Editing a minibinder against a DsbA family protein

The target is a DsbA family protein from Paracoccus nototheniae.

Target sequence: METSRITYLFDPLCGWCYGASDIIVQLAAKKGLSVVLMPSGLFCGWNALPMDDAMASHSWKTDQRIARLTGKTFSADYHSRILGDRKGRVDSRLATAALTAVSLTDPEQELTALRRIQTARFIEGRDVTSGAVLHQILTDLQLGRAAQMVQDAPPALAQTSRDRIVASEALMARLGASSVPALVIGDDTGQRLITTDVMFENPDLVTRLSPAWGHTH

Starting binder sequence: GIFELQRRARELAKKPKPGDEMILFILIRLADEYERALRTGDPRPVLRLAQRYAPYVERAVRAAAQ

Backbone model:
């Protein structure tokens, strides 16, 4: 059975990606569609941004706009514990490594792991930049092999995470993607970019992206 | 230049699209780190930030010009 590929470009700490999470789950549930997760590395890296007053204020203002547009919850606990932690950094490195560990051990569970990480951050106010928190999330999902890999932190895990980010950056550069979340429809014979704003401004998107309909449209 | 990026950031801040807010924050941070580098004589923080996010900024500037 041939399946149509949709590539999801994201960052696990990105509020707009959390805002898009229901769209991604709905696409992944459609028969004949295959959703492939590609971490963009937007906040992943050596230049992690500090959670100073400006970053916290800007993030909360953006989060309120996302909530108004999507109905997704950005909790008081997230506001106080994550955006209020001035020792914190916006650094998706370890969350991306955790998702990479899932992709290597139980690839069909990577989207579930992503949503649980997003829930932990934006609803539960948990610090998903922490290896210990990520380990607990994976353990609670019964993803023990991935949880062990996160705890052991082998060099190959970090290298695979970097390779995934490099591949995402190359894809974004080729297609002119300037933000995440973004969707890439198709494979090596032709790819079409659906940008962040199109994803949020088209309520029929999930319906329009069907295996037969999306290919002919 | 840096003044063009600052101007673009201010225009984006008036009516940002979904996803523009983070790129806008990155542009404001780059401007702030550049000004700090002029005061301190240490360009390393702004160079690291610019290197990390340059592809996103370049794509956003190119897309906005269309």
């Amino acid at each position: 059975m041939e399946t149509s590929r949709i590539t999801y470009l994201f960052d696990p700490l990105c509020g707009w990606c959390y805002g898009a999470s229901d769209i991604i789950v709905q696409l992944a549930a459609k028969k004949g569609l295959s959703v492939v997760l590609m971490p963009s590395g937007l906040f992943c890296g050596w230049n992690a941004l500090p959670m100073d007053d400006a970053m916290a204020s800007h993030s909360w203002k953006t989060d309120q706009r996302i909530a108004r547009l999507t109905g997704k919850t950005f909790s008081a606990d997230y506001h106080s514990r994550i955006l209020g932690d001035r020792k914190g950094r916006v650094d998706s490195r370890l969350a991306t490594a955790a998702l990479t560990a899932v992709s290597l051990t139980d690839p069909e569970q990577e989207l579930t792991a992503l949503r649980r990480i997003q829930t932990a951050r934006f609803i539960e106010g948990r610090d998903v930049t922490s290896g210990a928190v990520l380990h607990q999330i994976l353990t609670d999902l019964q993803l023990g092999r991935a949880a062990q890999m996160v705890q052991d932190a082998p060099p190959a895990l970090a290298q695979t995470s970097r390779d995934r980010i490099v591949a995402s950056e190359a894809l974004m550069a080729r297609l002119g993607a300037s933000s995440v979340p973004a969707l890439v429809i198709g494979d090596d014979t032709g790819q079409r970019l659906i940008t962040t704003d199109v994803m949020f401004e088209n309520p029929d998107l999930v319906t329009r992206l069907s295996p037969a309909w999306g290919h002919t449209h | 230049g840096i003044f063009e990026l600052q101007r673009r950031a201010r225009e984006l801040a008036k009516k940002p699209k979904p996803g523009d807010e983070m790129i806008l924050f990155i542009l404001i941070r780059l401007a702030d780190e550049y000004e700090r580098a002029l005061r301190t004589g240490d360009p390393r923080p702004v160079l690291r930030l610019a290197q990390r996010y340059a592809p996103y900024v370049e794509r956003a500037v190119r897309a906005a010009a269309q």

Every structure and outcome here is computed, with no laboratory measurement behind it.

Q: The starting binder is the first template, meaning the best design so far. Does P to Y at position 16 make its predicted association with the target less stable?

A: Yes, much of the doubt falls on where the variant would sit, and predicted stability drops. The binder's P16 lies in a loop and hydrogen-bonds through its backbone to target R65. With tyrosine, no reliable bound arrangement emerges, perhaps because the loop needs proline's rigidity.

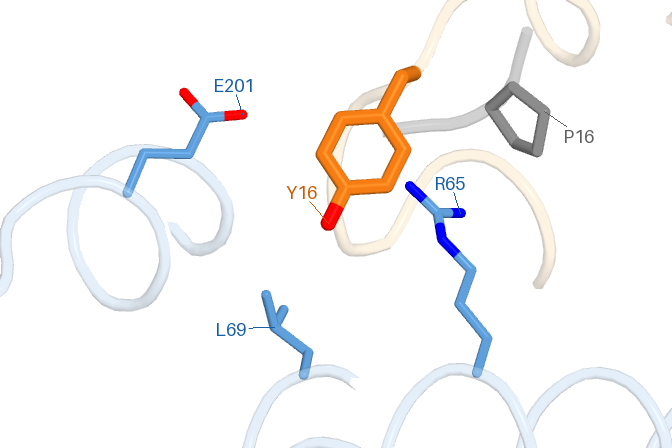
P to Y at position 16, laid onto the earlier design's pose near target R65, L69 and E201, with the old side chain gray, the new one orange and target residues blue. The close-ups each come from a single predicted structure, whose polar contacts are dashed; the text follows the consensus of the predictions, so the two can differ.

Q: Could Y to W at position 53 cost the binder some of its predicted grip?

A: No, the modelled grip tightens. In the binder's third helix, Y53 rests against target L42 and L49 and hydrogen-bonds to the L42 backbone. Tryptophan gives up that bond but keeps both leucines, and binder I26 now reaches target L49. The broader ring probably covers this hydrophobic loop better. This variant becomes the template.

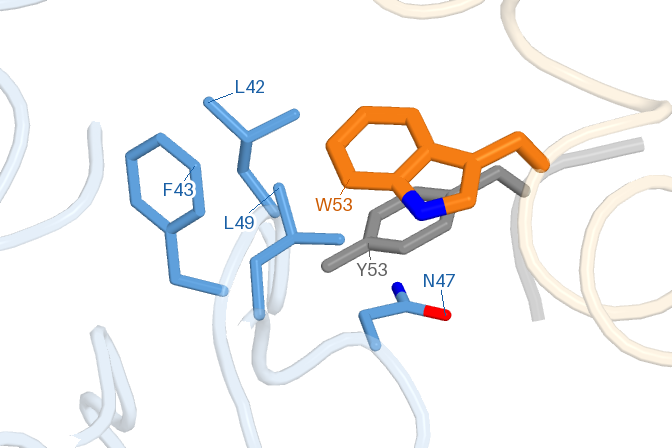
Y to W at position 53, with target L42, F43, N47 and L49.

Q: What is the expected outcome of I to F at position 26 together with Y to R at position 56?

A: Binding is likely to be greatly impaired. In the binder's second helix, F26 loses isoleucine's contact with target L49. In the third, R56 keeps tyrosine's contacts with target S40 and L42 and adds a salt bridge to E169. Binder M22 and F25 slip off target M55 and A54, respectively. Either edit could be responsible.

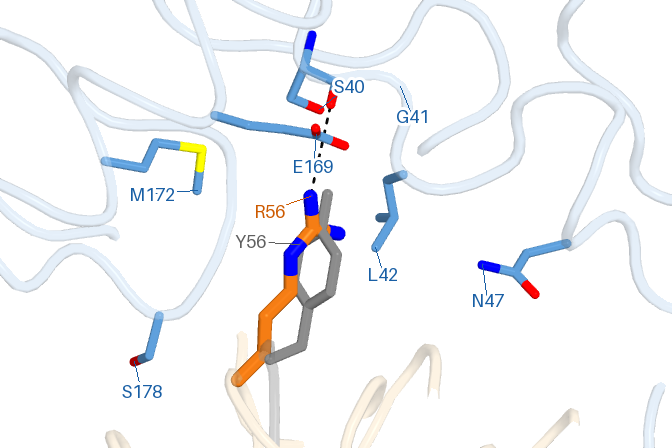
Y to R at position 56, with target S40, L42 and E169.

Q: In your opinion, does P to F at position 18 push predicted affinity up or down?

A: Down. The binder's loop residue P18 touches target W16 and D197. Phenylalanine also reaches R65, L69, F200 and E201, and its backbone hydrogen-bonds to D197. These added contacts do not explain the decline, though the rigid ring may fit awkwardly.

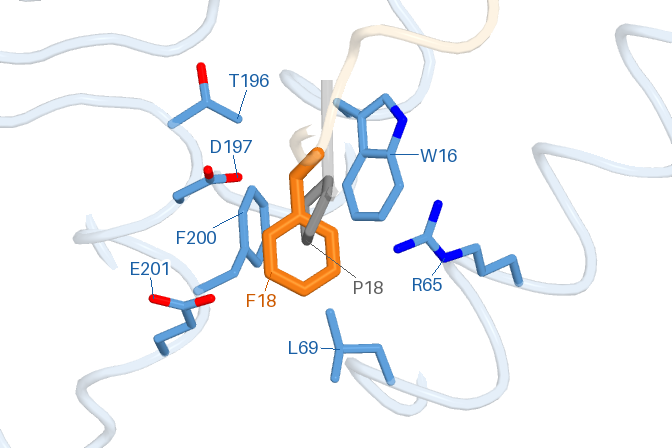
P to F at position 18, with target W16, R65, L69, D197, F200 and E201.

Q: Would F to L at position 25 hurt how the binder sticks in the prediction?

A: Yes, it is predicted to hurt. On the binder's second helix, both side chains lie against A54, M55 and H58 of a target helix. Since the partners are unchanged, the difference may be the broad, flat surface that phenylalanine offers.

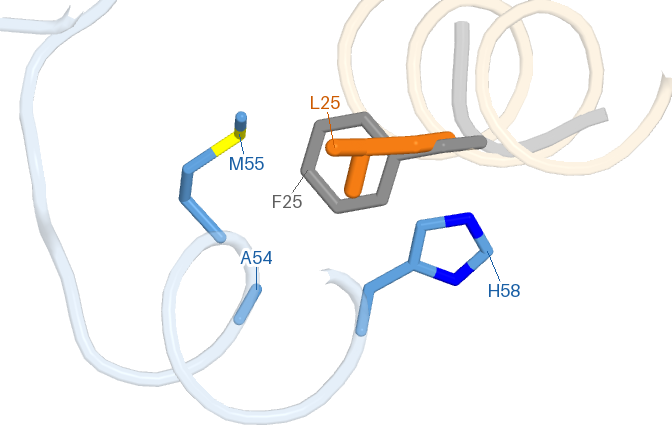
F to L at position 25, with target A54, M55 and H58.

Q: Do K to R at position 17 and R to M at position 29 together make the modelled association less stable?

A: Yes, it is expected to weaken. In the binder's loop, R17 keeps lysine's contact with target D197 and adds a salt bridge to it. In the second helix, M29 trades arginine's salt bridge with target D52 for contact with target L49, which binder I26 now leaves. The lost bridge may outweigh the new one, but neither edit is tested alone.

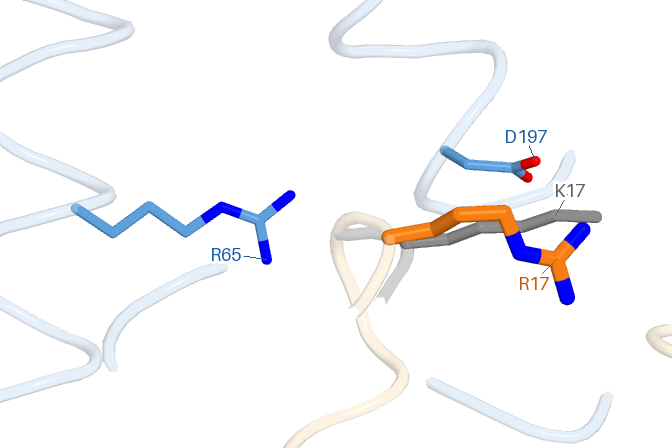
K to R at position 17, with target R65 and D197.

Q: Could R to Y at position 52 loosen the predicted grip?

A: Yes, the modelled grip loosens. From the binder's third helix, R52 lies against target W46 and hydrogen-bonds to its backbone. Tyrosine touches and bonds to N47 instead, while binder M22 loses target M55 and binder Y56 loses target L42. Arginine's flexible reach may suit this loop better.

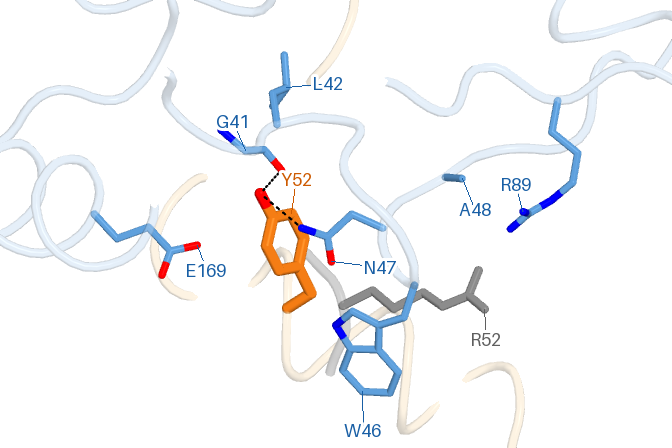
R to Y at position 52, with target L42, W46 and N47.

Q: How is K to E at position 17 expected to compare with the template?

A: It is likely to bind far worse. The binder's K17 sits against the acidic target residue D197, and with glutamate the variant finds no dependable placement. Repulsion between negative charges is a plausible cause.

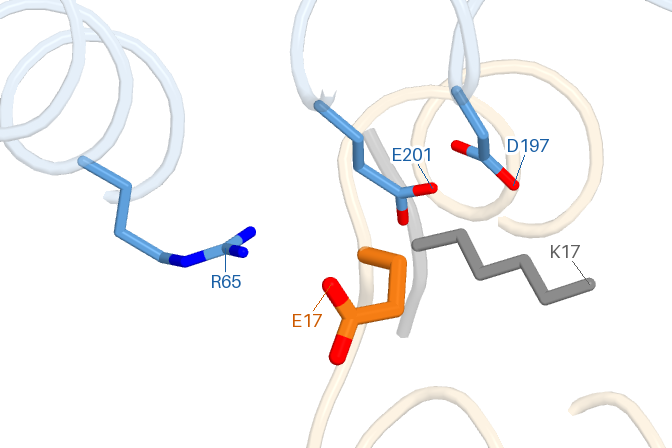
K to E at position 17, with target R65, D197 and E201.

Q: Which way would you say E to D at position 21, with F to Y at position 25, moves predicted affinity?

A: Down. Both sit in the binder's second helix. D21 keeps glutamate's hydrogen bonds to target W16 and H58 and its salt bridge to R65, but the shorter side chain no longer lies against W16. Y25 keeps phenylalanine's partners, target A54, M55 and H58. Reduced packing or the added hydroxyl could each be the cost.

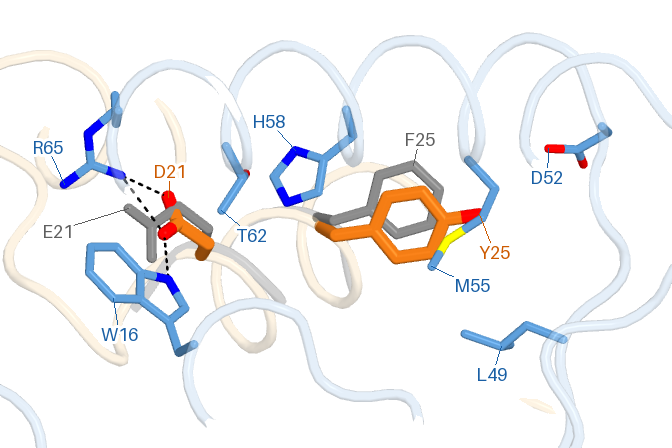
E to D at position 21 and F to Y at position 25, with target W16, M55, H58 and R65.

Q: Would R to V at position 59 harm predicted binding?

A: Yes, it is predicted to do great harm. In the binder's third helix, R59 stretches along target M172, G176, A177 and S178 and hydrogen-bonds to the A177 backbone. With valine, no convincing complex appears. A short, branched side chain presumably cannot replace that reach or that bond.

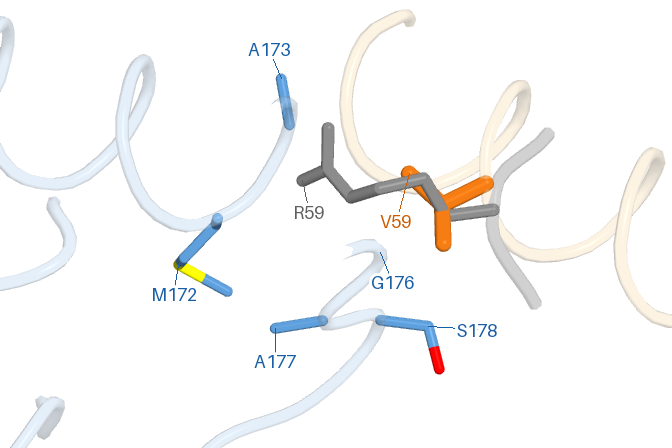
R to V at position 59, with target M172, G176, A177 and S178.

Q: Do I to A at position 23 and F to M at position 25 destabilize the predicted complex?

A: Yes, modelled stability falls sharply, and the binder's position becomes uncertain. In the template's second helix, I23 only grazes target S178, while F25 covers target A54, M55 and H58. Losing the ring may matter, as with leucine, but the alanine could also contribute.

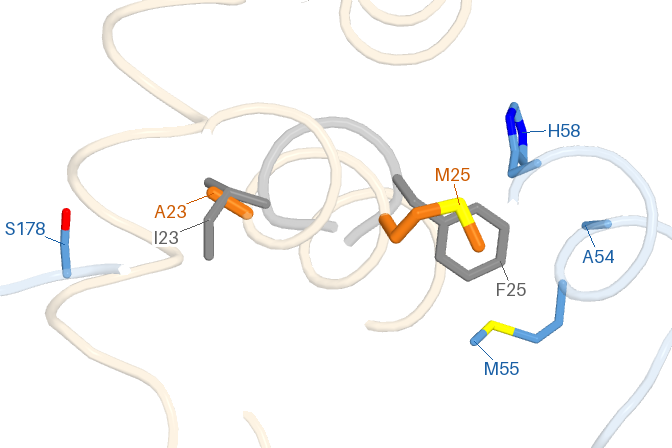
F to M at position 25 and I to A at position 23, with target A54, M55, H58 and S178.

Q: Could P to L at position 18 cost the binder some of its predicted hold?

A: No, the modelled hold tightens. The binder's L18 keeps proline's contacts with target W16 and D197 and adds R65, L69 and E201. Binder R52 also shifts from target W46 to backbone hydrogen bonds with G41 and C44. Phenylalanine reaches the same residues as leucine yet fares worse, so leucine's smaller, more adaptable shape may be what counts. This variant becomes the template.

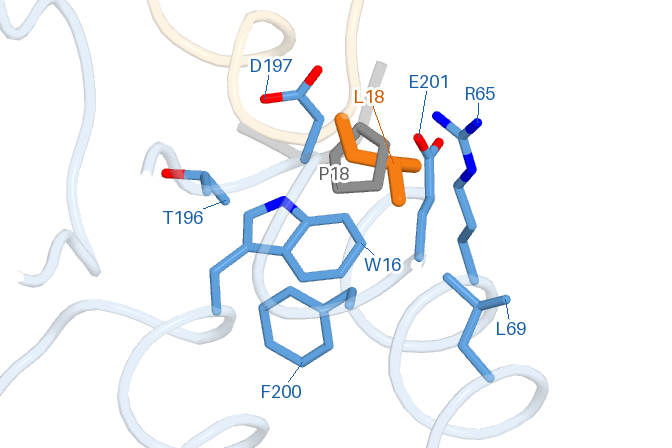
P to L at position 18, with target W16, R65, L69, D197 and E201.

Q: What binding outcome should we expect from K to A at position 17?

A: It is likely impaired relative to the template. Alanine in the binder's loop loses lysine's contact with target D197 and only brushes R65, while binder R52 returns to target W46. Together with the glutamate result, this suggests that a long, positive side chain is useful beside D197.

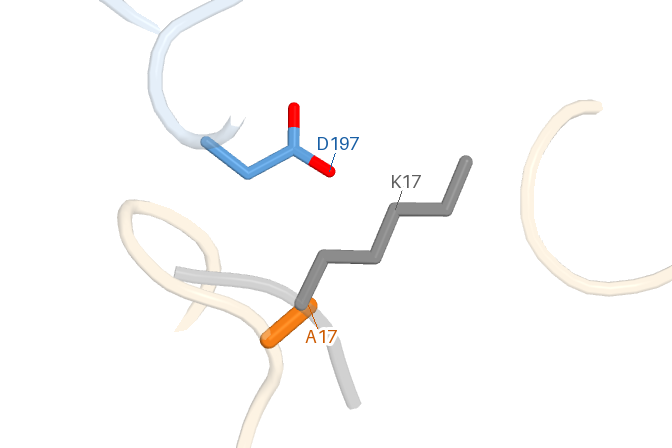
K to A at position 17, with target D197.

Q: On the present template, do you think F to L at position 25 raises or lowers predicted affinity?

A: It lowers it again. The binder's L25 still touches target M55 and H58 but loses phenylalanine's contact with A54. The same result on two templates supports a preference for the larger ring.

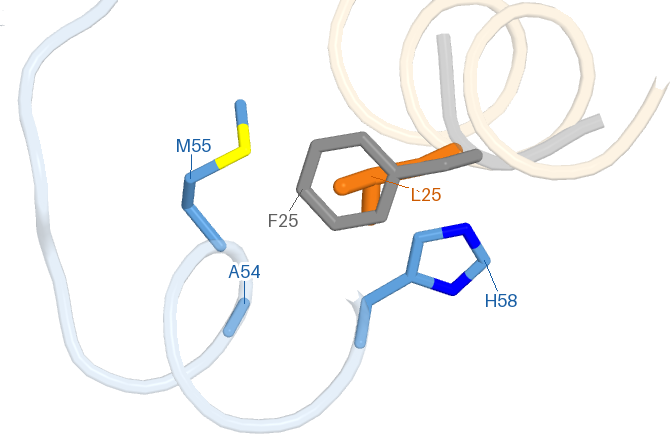
F to L at position 25, with target A54, M55 and H58.

Q: Would R to K at position 48, with L to V at position 49, hurt modelled binding?

A: Yes, it is predicted to hurt badly. In the binder's third helix, R48 and L49 both skim target N47, and the latter also skims the target's own L49. Neither replacement makes a lasting contact, and binder L18 loses target R65 and L69. Such faint original contacts do not readily explain so large a drop.

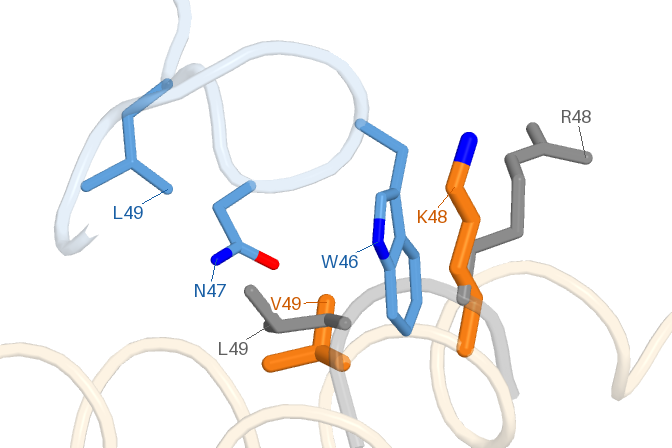
R to K at position 48 and L to V at position 49, with target W46, N47 and L49.

Q: Do I to V at position 23 and L to Q at position 49 make the predicted association less stable?

A: No, it is expected to become far more stable. The binder's Q49 replaces leucine's glancing contacts with a hydrogen bond to the backbone of target A48. Binder V23 touches target S178 more lightly than isoleucine does, and binder D20 gains hydrogen bonds to S178 and S179, although binder R52 loses its bonds to target G41 and C44. Glutamine may suit the exposed loop backbone while valine makes room near the serines, but the credit cannot be divided. Both edits enter the template.

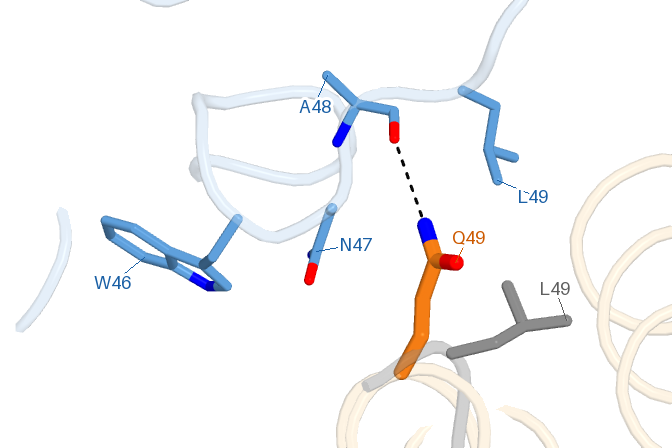
L to Q at position 49, with target W46, N47, A48 and L49.

Q: Could V to F at position 23 and R to I at position 29 weaken the predicted grip?

A: Yes, the modelled grip loosens greatly, leaving no trustworthy bound arrangement. In the template's second helix, V23 lies just within reach of target L42 and S178, and R29 touches target A54 and forms a salt bridge with D52. Phenylalanine may crowd the interface and isoleucine cannot make the bridge, so either could be at fault.

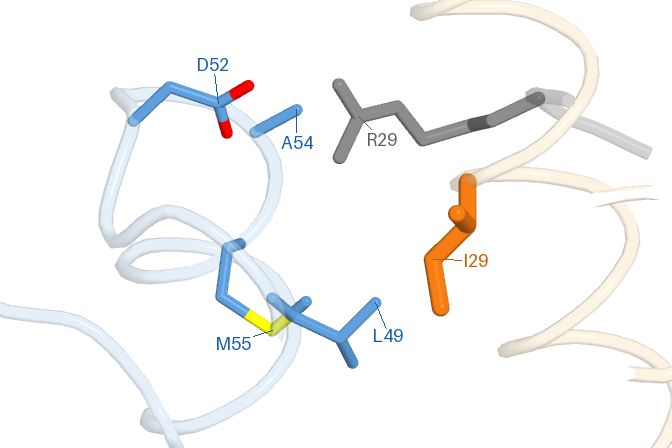
R to I at position 29, with target L49, D52, A54 and M55.

The best design overall carries P to L at position 18, I to V at position 23, L to Q at position 49 and Y to W at position 53. It is predicted to bind far better than the start, with a confidently modelled interface.

Final binder sequence: GIFELQRRARELAKKPKLGDEMVLFILIRLADEYERALRTGDPRPVLRQAQRWAPYVERAVRAAAQ

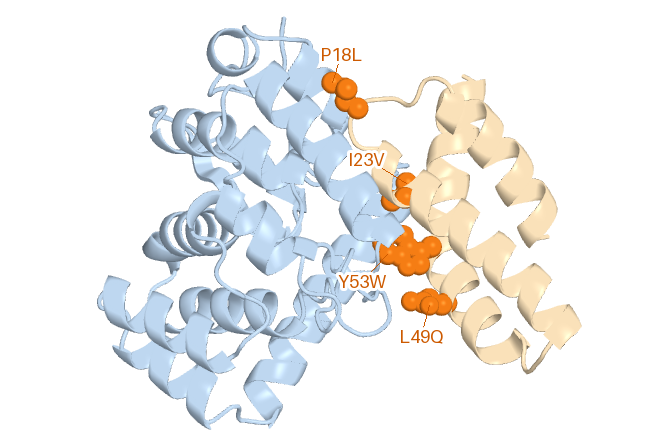
The whole final complex, with the target pale blue, the binder pale orange and side chains that differ from the start as orange spheres.

The predictions favor three well-fitted hydrophobic side chains on the binder: leucine at 18 against target W16 and L69, phenylalanine at 25 over target A54, M55 and H58, and tryptophan at 53 on the target's L42 to L49 loop. Binder M22, I26 and Y56 extend this packing.

Around them, the predictions favor polar side chains with reach: binder K17 beside target D197, R52 at target W46 and N47, and R59 along target M172 to S178. The salt bridges from binder E21 to target R65 and from binder R29 to target D52 also seem worth keeping, though they are altered only in paired edits. Binder V23 and Q49 are favored as a pair, with binder D20 bonding to the target's serines.

On the binder, the predictions argue against tyrosine at 16 or 52, an acidic or very short residue at 17, phenylalanine at 18, leucine at 25 and valine at 59. Added contacts alone do not ensure better predicted binding to this target.